Side-chain edits in a minibinder against a universal stress protein

The target is a universal stress protein from Actinomycetes.

Target sequence: MDAQRTVLVGTDGSASSFTAVERAARLAADTRADLVIVCAYQPLSGPELVRAQEELGEEAYQVVGSAPAEESLRAARARAEAQGAAHVQLRAVEGDPVTVLVRVARECSADLLVVGNRGLRSLAGRLLGSVPADVARKAGVDVLIVHTT

Starting binder sequence: EEEIIALLQELIEHAEEMSVQEIRRILLRIIRLVRQRPRLSRRVRRMLRKAARRVPKQFRTALRILANR

Here is the predicted structure of the unmutated complex.
């Protein structure tokens, strides 16, 4: 077995998603796998950007574009490193969270995709059906759902 | 002003459970509503500061700026 394994974990910046990050990091450390942490983000509309710049001035950069996601990823990396993960990559990717997770899993040839159970609820709007089945079907890799409650 | 209070209450009570995108969406709504008003009440200013203590750090400066408006 000389192939390097990759664990992918999604975070949406919530406290519960960081629990999933810590679990994924512990798995990556225990198996000496690479860890990729991904956070999806959406762009602002033109009017939203203008309003943010008018009200926040020079500090608008903290809430526009990918900056909020990048800050969440830095926090997630700190938690992953505290769990012993040695090779941590961060990905801020524009798009819908499910689409982003599936795309990145394919791009990095992930062996395992880790998500929190609350994150799946947010992604799917629970009134319409099972989020775990949709992620597992679309991901094309093993999925670990971390119970964060 | 009622809508601003409701959005701020949601942040104060639930920010730890919310995604970064949900928090940003609420912040953008608050910005839109604040822009429509010449002055914010003392209650709204206090709630903005309280919300700033509850959100992830990337959103704190924005809420403090609005509170000092």
């Amino acid at each position: 077995m000389d192939a390097q394994r990759t664990v992918l974990v999604g975070t949406d910046g919530s406290a519960s998603s960081f629990t999933a990050v810590e679990r994924a990091a512990r798995l990556a450390a225990d198996t000496r796998a690479d860890l990729v942490i991904v956070c999806a983000y959406q762009p602002l509309s033109g009017p939203e950007l203008v309003r943010a710049q008018e009200e926040l001035g020079e500090e608008a950069y903290q809430v526009v574009g990918s900056a909020p996601a990048e800050e969440s990823l830095r926090a997630a990396r700190a938690r992953a490193e505290a769990q012993g993960a040695a090779h941590v990559q961060l990905r801020a990717v524009e798009g819908d969270p499910v689409t982003v997770l599936v795309r990145v899993a394919r791009e990095c040839s992930a062996d395992l995709l880790v998500v929190g159970n609350r994150g799946l609820r947010s992604l799917a709007g629970r009134l319409l059906g099972s989020v775990p089945a949709d992620v597992a079907r679309k991901a094309g890799v093993d999925v670990l759902i971390v119970h964060t409650t | 002003e009622e809508e601003i209070i409701a959005l701020l209450q949601e942040l104060i009570e639930h920010a730890e459970e919310m995604s970064v995108q949900e928090i940003r969406r609420i912040l953008l709504r608050i910005i839109r509503l604040v822009r429509q008003r010449p002055r914010l009440s003392r209650r709204v200013r206090r709630m903005l500061r309280k919300a700033a203590r509850r959100v992830p750090k990337q959103f704190r400066t924005a809420l403090r700026i609005l509170a000092n408006r």

All structures and outcomes here are computed predictions, and no binding has been measured.

Variant 1. Phe59Leu against the target: predicted to be unfavorable. In the starting design, our initial baseline, Phe59 on binder helix 4 rests against target Val63 and Pro68. With leucine, the binder cannot be placed reliably, which suggests that this nonpolar patch needs the broad aromatic ring.

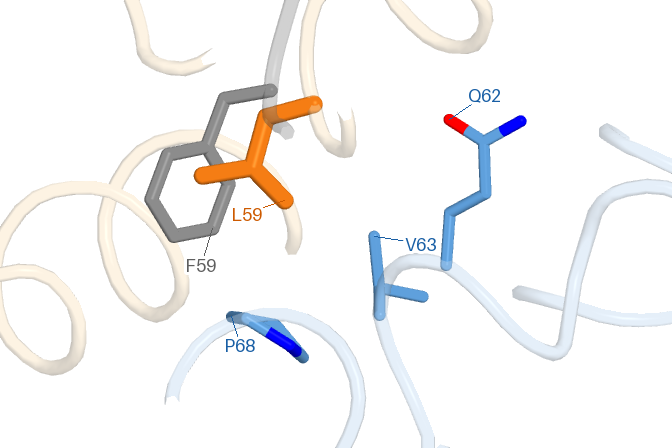
Phe59Leu, with the old side chain in gray, the new one in orange, and target Gln62, Val63 and Pro68 in blue. These views use one predicted model apiece and draw its polar contacts as dashes; a bond that most other predictions lack is treated as absent in the text.

Variant 2. Note that Ile65Met is expected to weaken the complex. Either side chain on helix 4 lies against target Leu56 and Glu59, while target Val63 trades its contact with binder Leu27 for one with Arg24. The contacts offer no clear cause, though flexible methionine may fit less snugly than a branched residue.

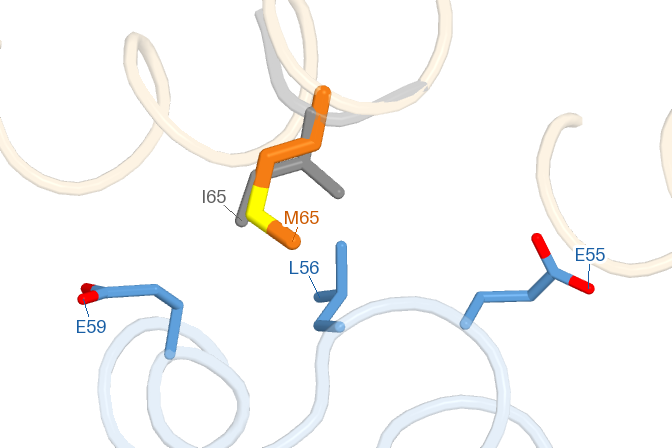
Ile65Met beside target Glu55, Leu56 and Glu59.

Variant 3. Under Glu16Lys, predicted affinity moves downward. This helix 1 position keeps its backbone hydrogen bond to target Ala15 despite the charge reversal. Elsewhere, binder Gln58 stops packing against target Pro68, but new contacts form with target Ala52, Val63 and Leu123, so the decline has no obvious explanation.

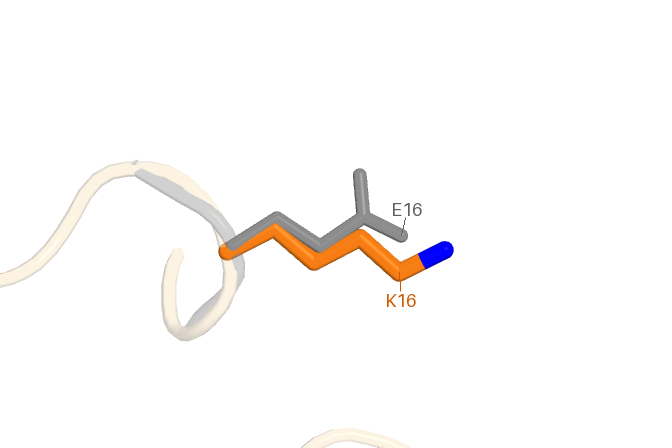
Glu16Lys, with no target residue near enough to draw.

Variant 4. Next to the baseline, Ser19His/Ile31Met is predicted to bind far worse. Binder loop residue Ser19 originally meets target Asp12, and Ile31 on helix 2 sits against target Arg51, Glu55 and Leu56. The variant has no dependable bound arrangement. Either replacement might crowd its site, and their effects cannot be separated.

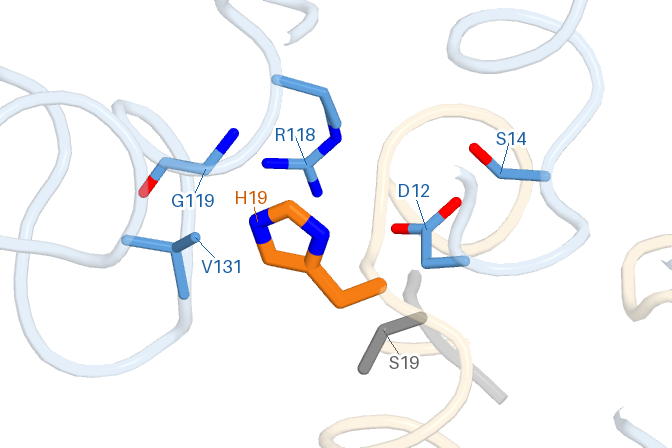
Ser19His among target Asp12, Ser14, Arg118, Gly119 and Val131.

Variant 5. Ile31Tyr against the target: strongly unfavorable in the prediction. Isoleucine's fit against the target helix at Arg51, Glu55 and Leu56 gives way to an uncertain placement of the whole binder. A bulky phenol ring probably demands more room than these helices leave between them.

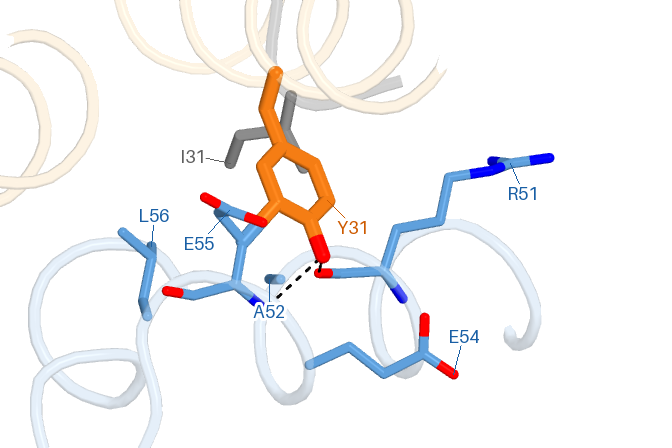
Ile31Tyr facing target Arg51, Ala52, Glu54, Glu55 and Leu56.

Variant 6. Note that Met18Gln is expected to weaken the complex. Binder Met18, in a loop, only grazes target Gly13 and Ser14, and glutamine grazes just Ser14. Binder Lys57 also loses its packing against target Glu71. Such sparse local contacts do little to explain the result.

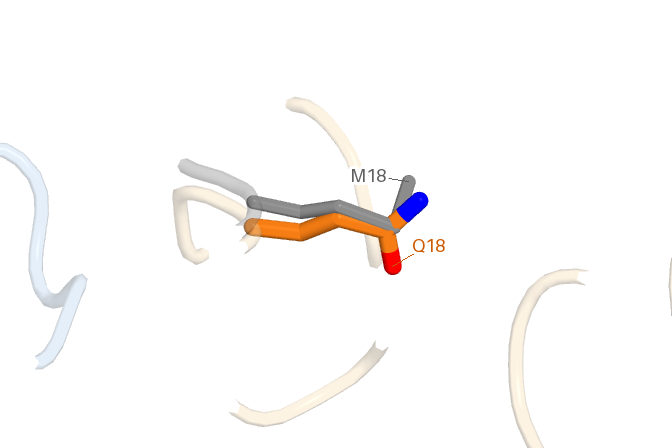
Met18Gln, with no target residue within drawing distance.

Variant 7. Under Gln21Arg, modelled affinity moves sharply downward. Gln21 on binder helix 2 leans against Tyr41 on a target strand, whereas the arginine variant yields no trustworthy complex. The extra length or the positive charge may be hard to accommodate here.

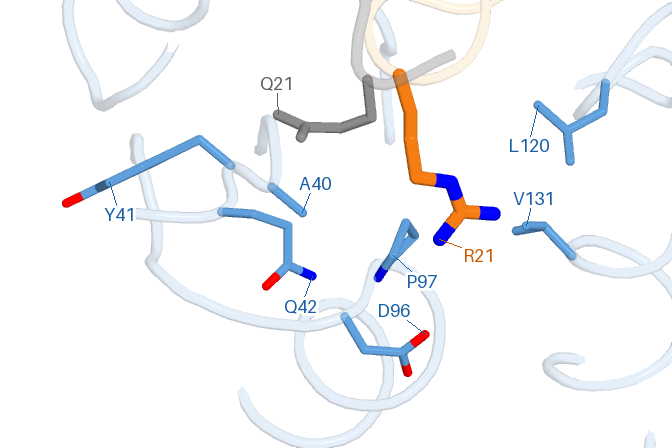
Gln21Arg with nearby target residues, including Ala40, Tyr41 and Gln42.

Variant 8. Next to the baseline, Arg24Gln is predicted to bind better. Arginine on helix 2 hydrogen-bonds to the target backbone at Gln42 and Gly65 and touches target Leu44. Glutamine instead bonds to the backbone of target Val63, while binder Ile31 gains contact with target Ala52. The shorter, neutral side chain may let the helix settle more comfortably. This variant becomes the baseline.

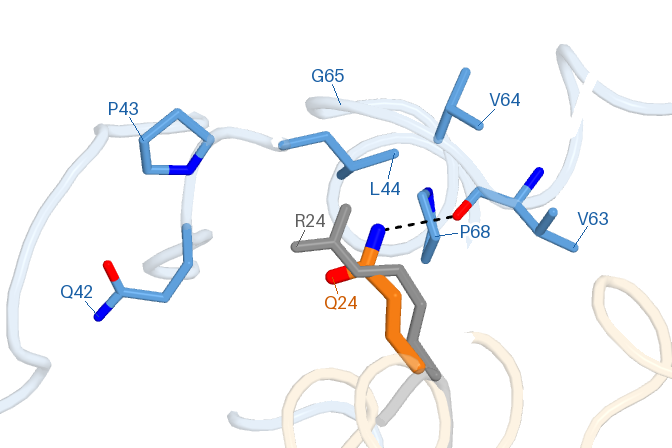
Arg24Gln amid target residues including Gln42, Leu44, Val63 and Gly65.

Variant 9. Gln21Phe/Ile65Asn against the target: predicted to be highly unfavorable. Phe21 spreads across target Asp12, Cys39, Ala40, Tyr41, Ala69 and Leu123, but forfeits glutamine's hydrogen bond to the Ala40 backbone. Asn65 exchanges packing against target Leu56 and Glu59 for a hydrogen bond to Glu59. Interactions with target Arg51, Pro68 and Glu71 also disappear. New contacts need not repay lost ones, and either edit could be responsible.

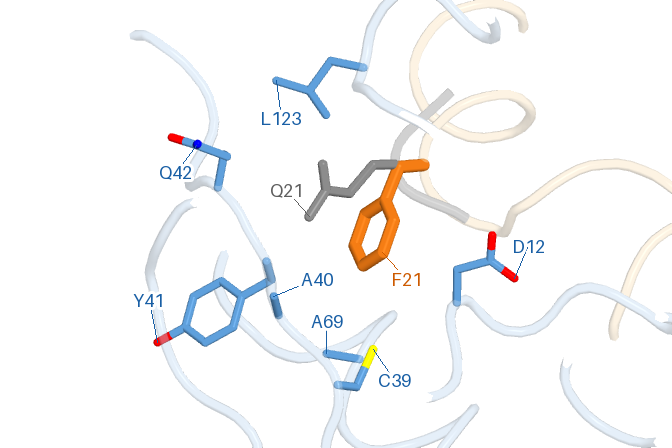
Gln21Phe surrounded by target Asp12, Cys39, Ala40, Tyr41, Gln42, Ala69 and Leu123.

Variant 10. Note that Ile31Arg is expected to weaken the complex greatly. In the baseline, Ile31 nestles among target Arg51, Ala52, Glu55 and Leu56; with arginine, the binding geometry is unresolved. Although target Glu55 offers an opposite charge, the site seems to need compact nonpolar packing, consistent with the tyrosine result.

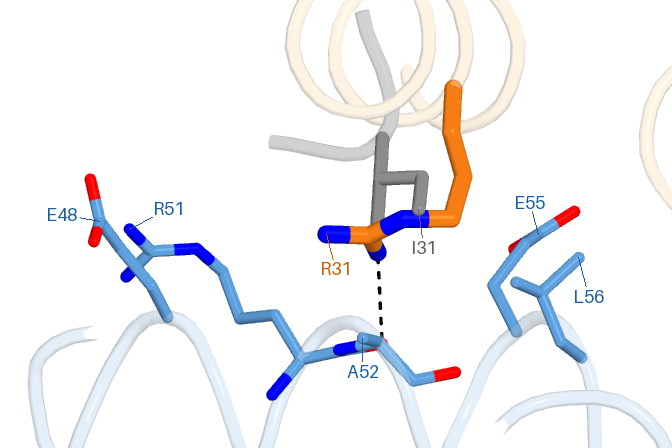
Ile31Arg beside target Glu48, Arg51, Ala52, Glu55 and Leu56.

Variant 11. Under Leu28Phe/Arg35Gln, predicted affinity moves upward. Both positions lie on helix 2. Leu28 reaches only target Leu44, while phenylalanine also covers Glu48, Ala52 and Val63. Gln35 replaces a salt bridge to target Glu54 with hydrogen bonds to Glu54 and Glu55, and removes a positive charge beside target Arg51. Binder Ile31 loses its Ala52 contact. Fuller packing, reduced repulsion or both may account for the gain, and both edits enter the baseline.

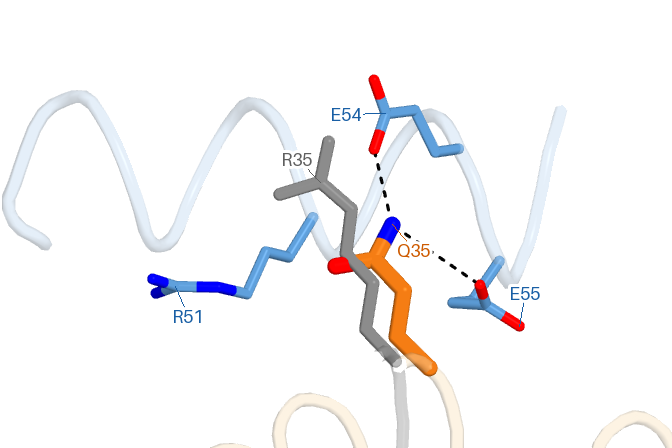
Arg35Gln beside target Arg51, Glu54 and Glu55.

Variant 12. Next to the baseline, Ile31Arg/Lys57Glu is predicted to bind far worse. The pair removes the isoleucine lying against the target helix and the helix 4 lysine that forms a salt bridge with target Glu71. No reliable complex emerges. Binder Glu57 might repel Glu71, but Ile31Arg is already very costly alone, so the charge reversal's share is unknown.

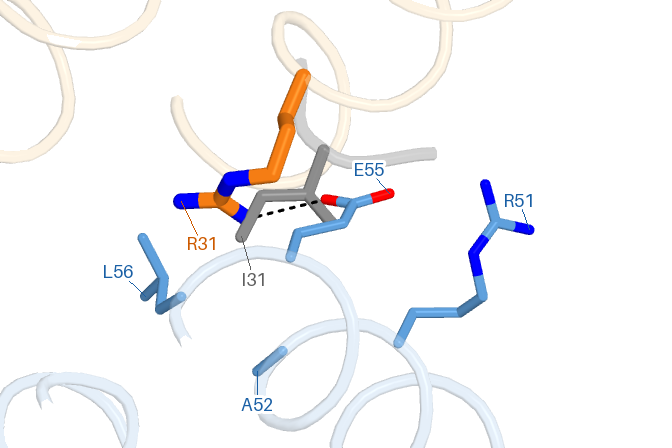
Ile31Arg facing target Arg51, Ala52, Glu55 and Leu56.

Variant 13. Glu17Trp/Leu66Thr against the target: computed to be unfavorable. On helix 1, position 17 shifts its backbone hydrogen bond from target Arg121 to Arg118. On helix 4, Leu66 packs against target Leu56, which threonine merely brushes. Binder Phe28 also loses target Glu48, and binder Gln35 swaps its hydrogen bond to target Glu54 for one to the Arg51 backbone. Reduced packing is a plausible cause, but neither edit is isolated.

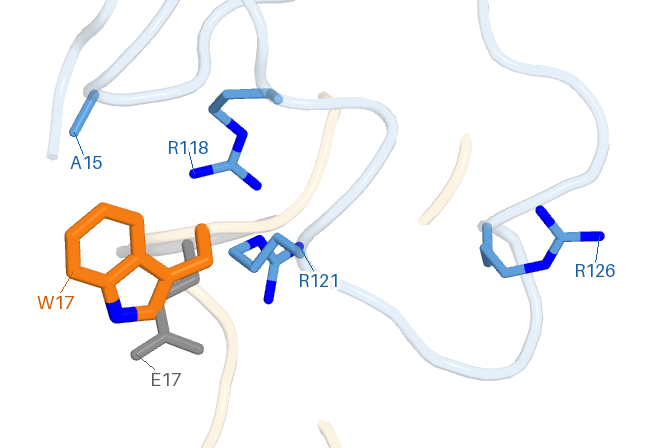
Glu17Trp near target Ala15, Arg118, Arg121 and Arg126.

Variant 14. Note that Glu22Ala/Gln35Arg is expected to leave the complex about as stable. On helix 2, alanine gives up only glancing contact with target Arg121, Ser122 and Leu123. Arg35 forms salt bridges with target Glu54 and Glu55, perhaps offset by repulsion from target Arg51. This reversion hints that Phe28 supplies the gain in variant 11, although Glu22Ala clouds the comparison. The baseline stays.

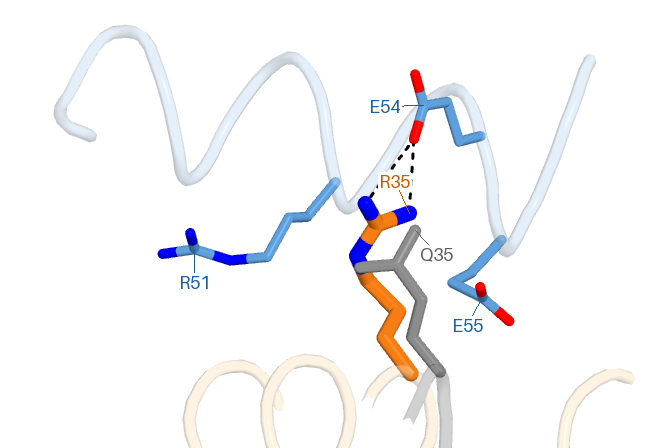
Gln35Arg beside target Arg51, Glu54 and Glu55.

Variant 15. Under Gln58Leu, computed affinity moves downward. Leucine on helix 4 still touches target Pro68 and Glu71, but cannot make glutamine's hydrogen bonds to the Pro68 backbone and Ser72. Neighboring binder Lys57 also loses its packing and salt bridge with Glu71. Packing alone apparently cannot replace this polar network.

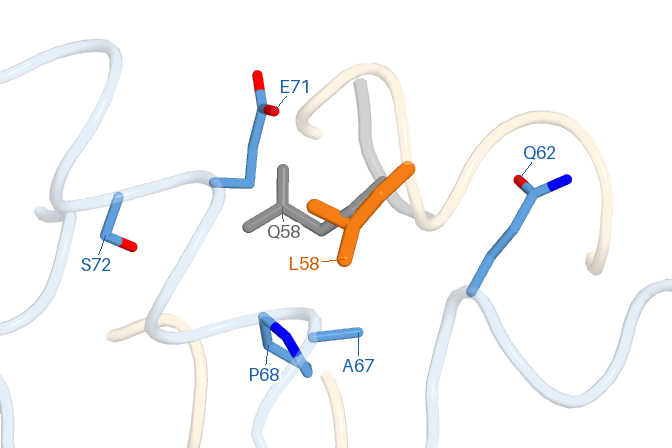
Gln58Leu among target Gln62, Ala67, Pro68, Glu71 and Ser72.

Variant 16. Next to the baseline, Glu22Asp/Arg32Met is predicted to bind about equally well. Asp22 loses glutamate's marginal target contacts. Met32, also on helix 2, preserves packing against target Arg51 while removing a like charge, and binder Phe28 loses target Glu48. Any relief from repulsion may be small or cancelled out. Neither edit is kept.

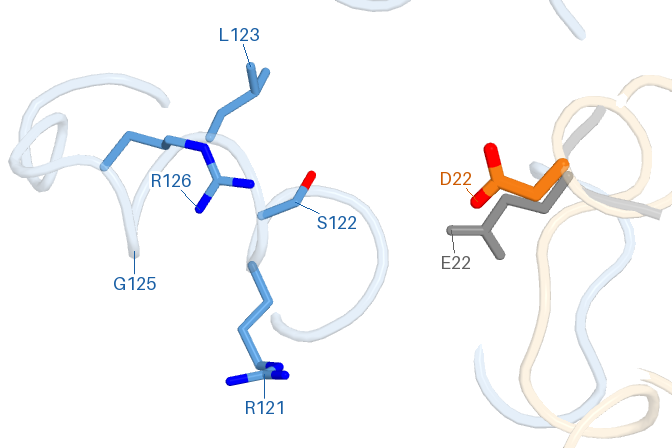
Glu22Asp near target Arg121, Ser122, Leu123, Gly125 and Arg126.

Variant 17. Gln21Phe/Gln58Lys against the target: unfavorable as modelled. Binder Gln21 now only skims target Tyr41 and Gln42, and phenylalanine packs against Gln42. Lys58 lacks the hydrogen bonds to target Pro68 and Ser72, while binder Lys57 and Phe28 lose target Glu71 and Glu48, respectively. The resemblance to Gln58Leu points toward position 58 without excluding Phe21.

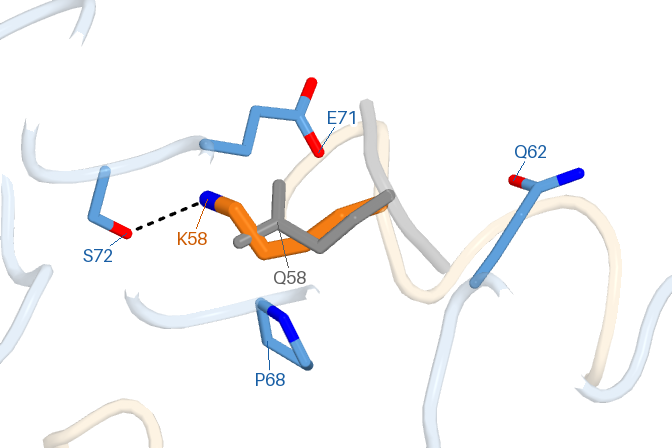
Gln58Lys beside target Gln62, Pro68, Glu71 and Ser72.

Variant 18. Note that Ile65Val is expected to leave binding essentially unchanged. Valine retains contact with target Leu56 but no longer reaches Glu59. Together with the methionine result, this suggests that a compact, branched group against Leu56 is what matters. The baseline keeps isoleucine.

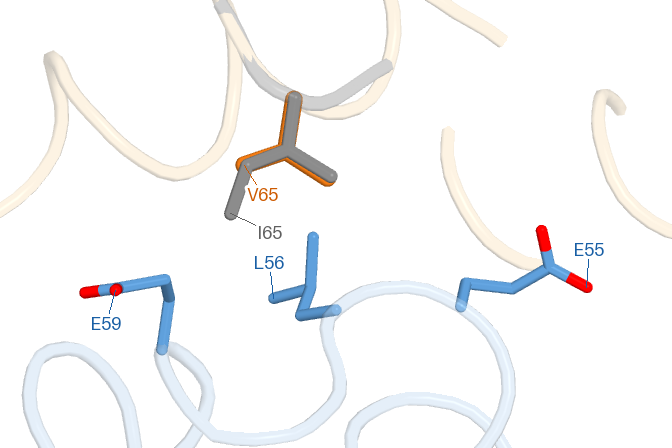
Ile65Val beside target Glu55, Leu56 and Glu59.

Variant 19. Under Gln21Asn/Lys57Arg, predicted affinity moves upward. The shorter Asn21 replaces glutamine's faint contacts with a hydrogen bond to the backbone of target Ala40. Arg57 maintains lysine's packing and salt bridge with target Glu71. The hydrogen bond is the visible difference, but arginine's guanidinium group may also contribute. Both edits are kept.

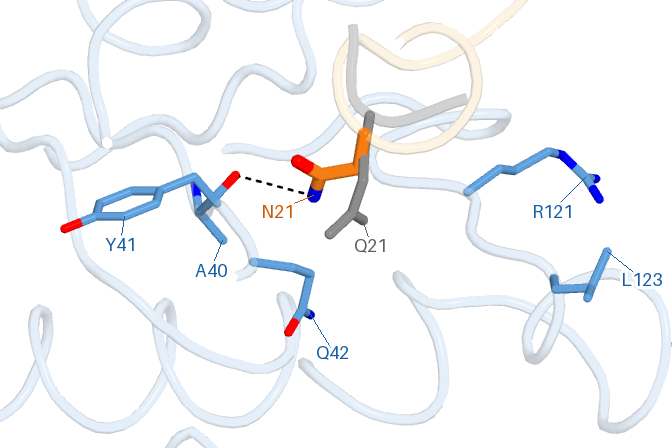
Gln21Asn near target Ala40, Tyr41, Gln42, Arg121 and Leu123.

The best design overall carries Gln21Asn/Arg24Gln/Leu28Phe/Arg35Gln/Lys57Arg. Its interface is modelled with confidence, and it is predicted to bind far better than the starting design.

Final binder sequence: EEEIIALLQELIEHAEEMSVNEIQRILFRIIRLVQQRPRLSRRVRRMLRKAARRVPRQFRTALRILANR

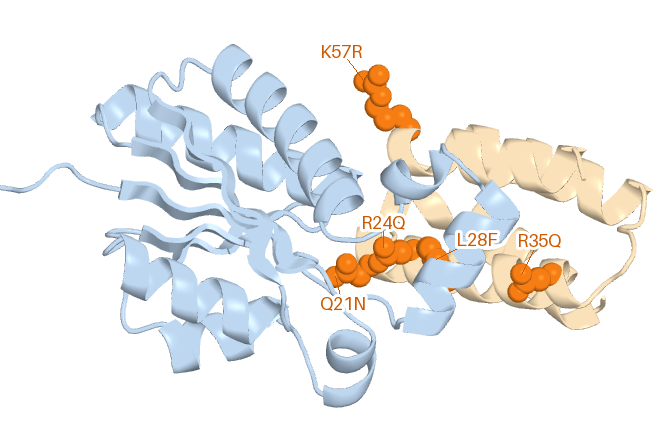
The final complex, with the target in pale blue, the binder in pale orange and side chains that differ from the start as orange spheres.

The predictions favor a binder whose helices 2 and 4 present well-fitted nonpolar side chains to target Leu44, Ala52, Leu56, Val63 and Pro68. On the binder, that means phenylalanine at 59, isoleucine at 31 and isoleucine or valine at 65. Paired edits also support phenylalanine at 28 and leucine at 66.

Around this core, they favor neutral amides that hydrogen-bond to the target backbone: binder Gln24 to Val63, Gln58 to Pro68 and, less certainly, Asn21 to Ala40. The better designs keep a positive residue at 57 opposite target Glu71, along with backbone hydrogen bonds from binder Glu16 and Val20 to target Ala15 and Asp12. Binder positions 22, 32 and 35 appear more tolerant.

Above all, the predictions argue against bulky or charged residues at binder position 31 and arginine at 21. They also disfavor losing the ring at 59 or the amide at 58, and placing methionine at 65, lysine at 16 or glutamine at 18.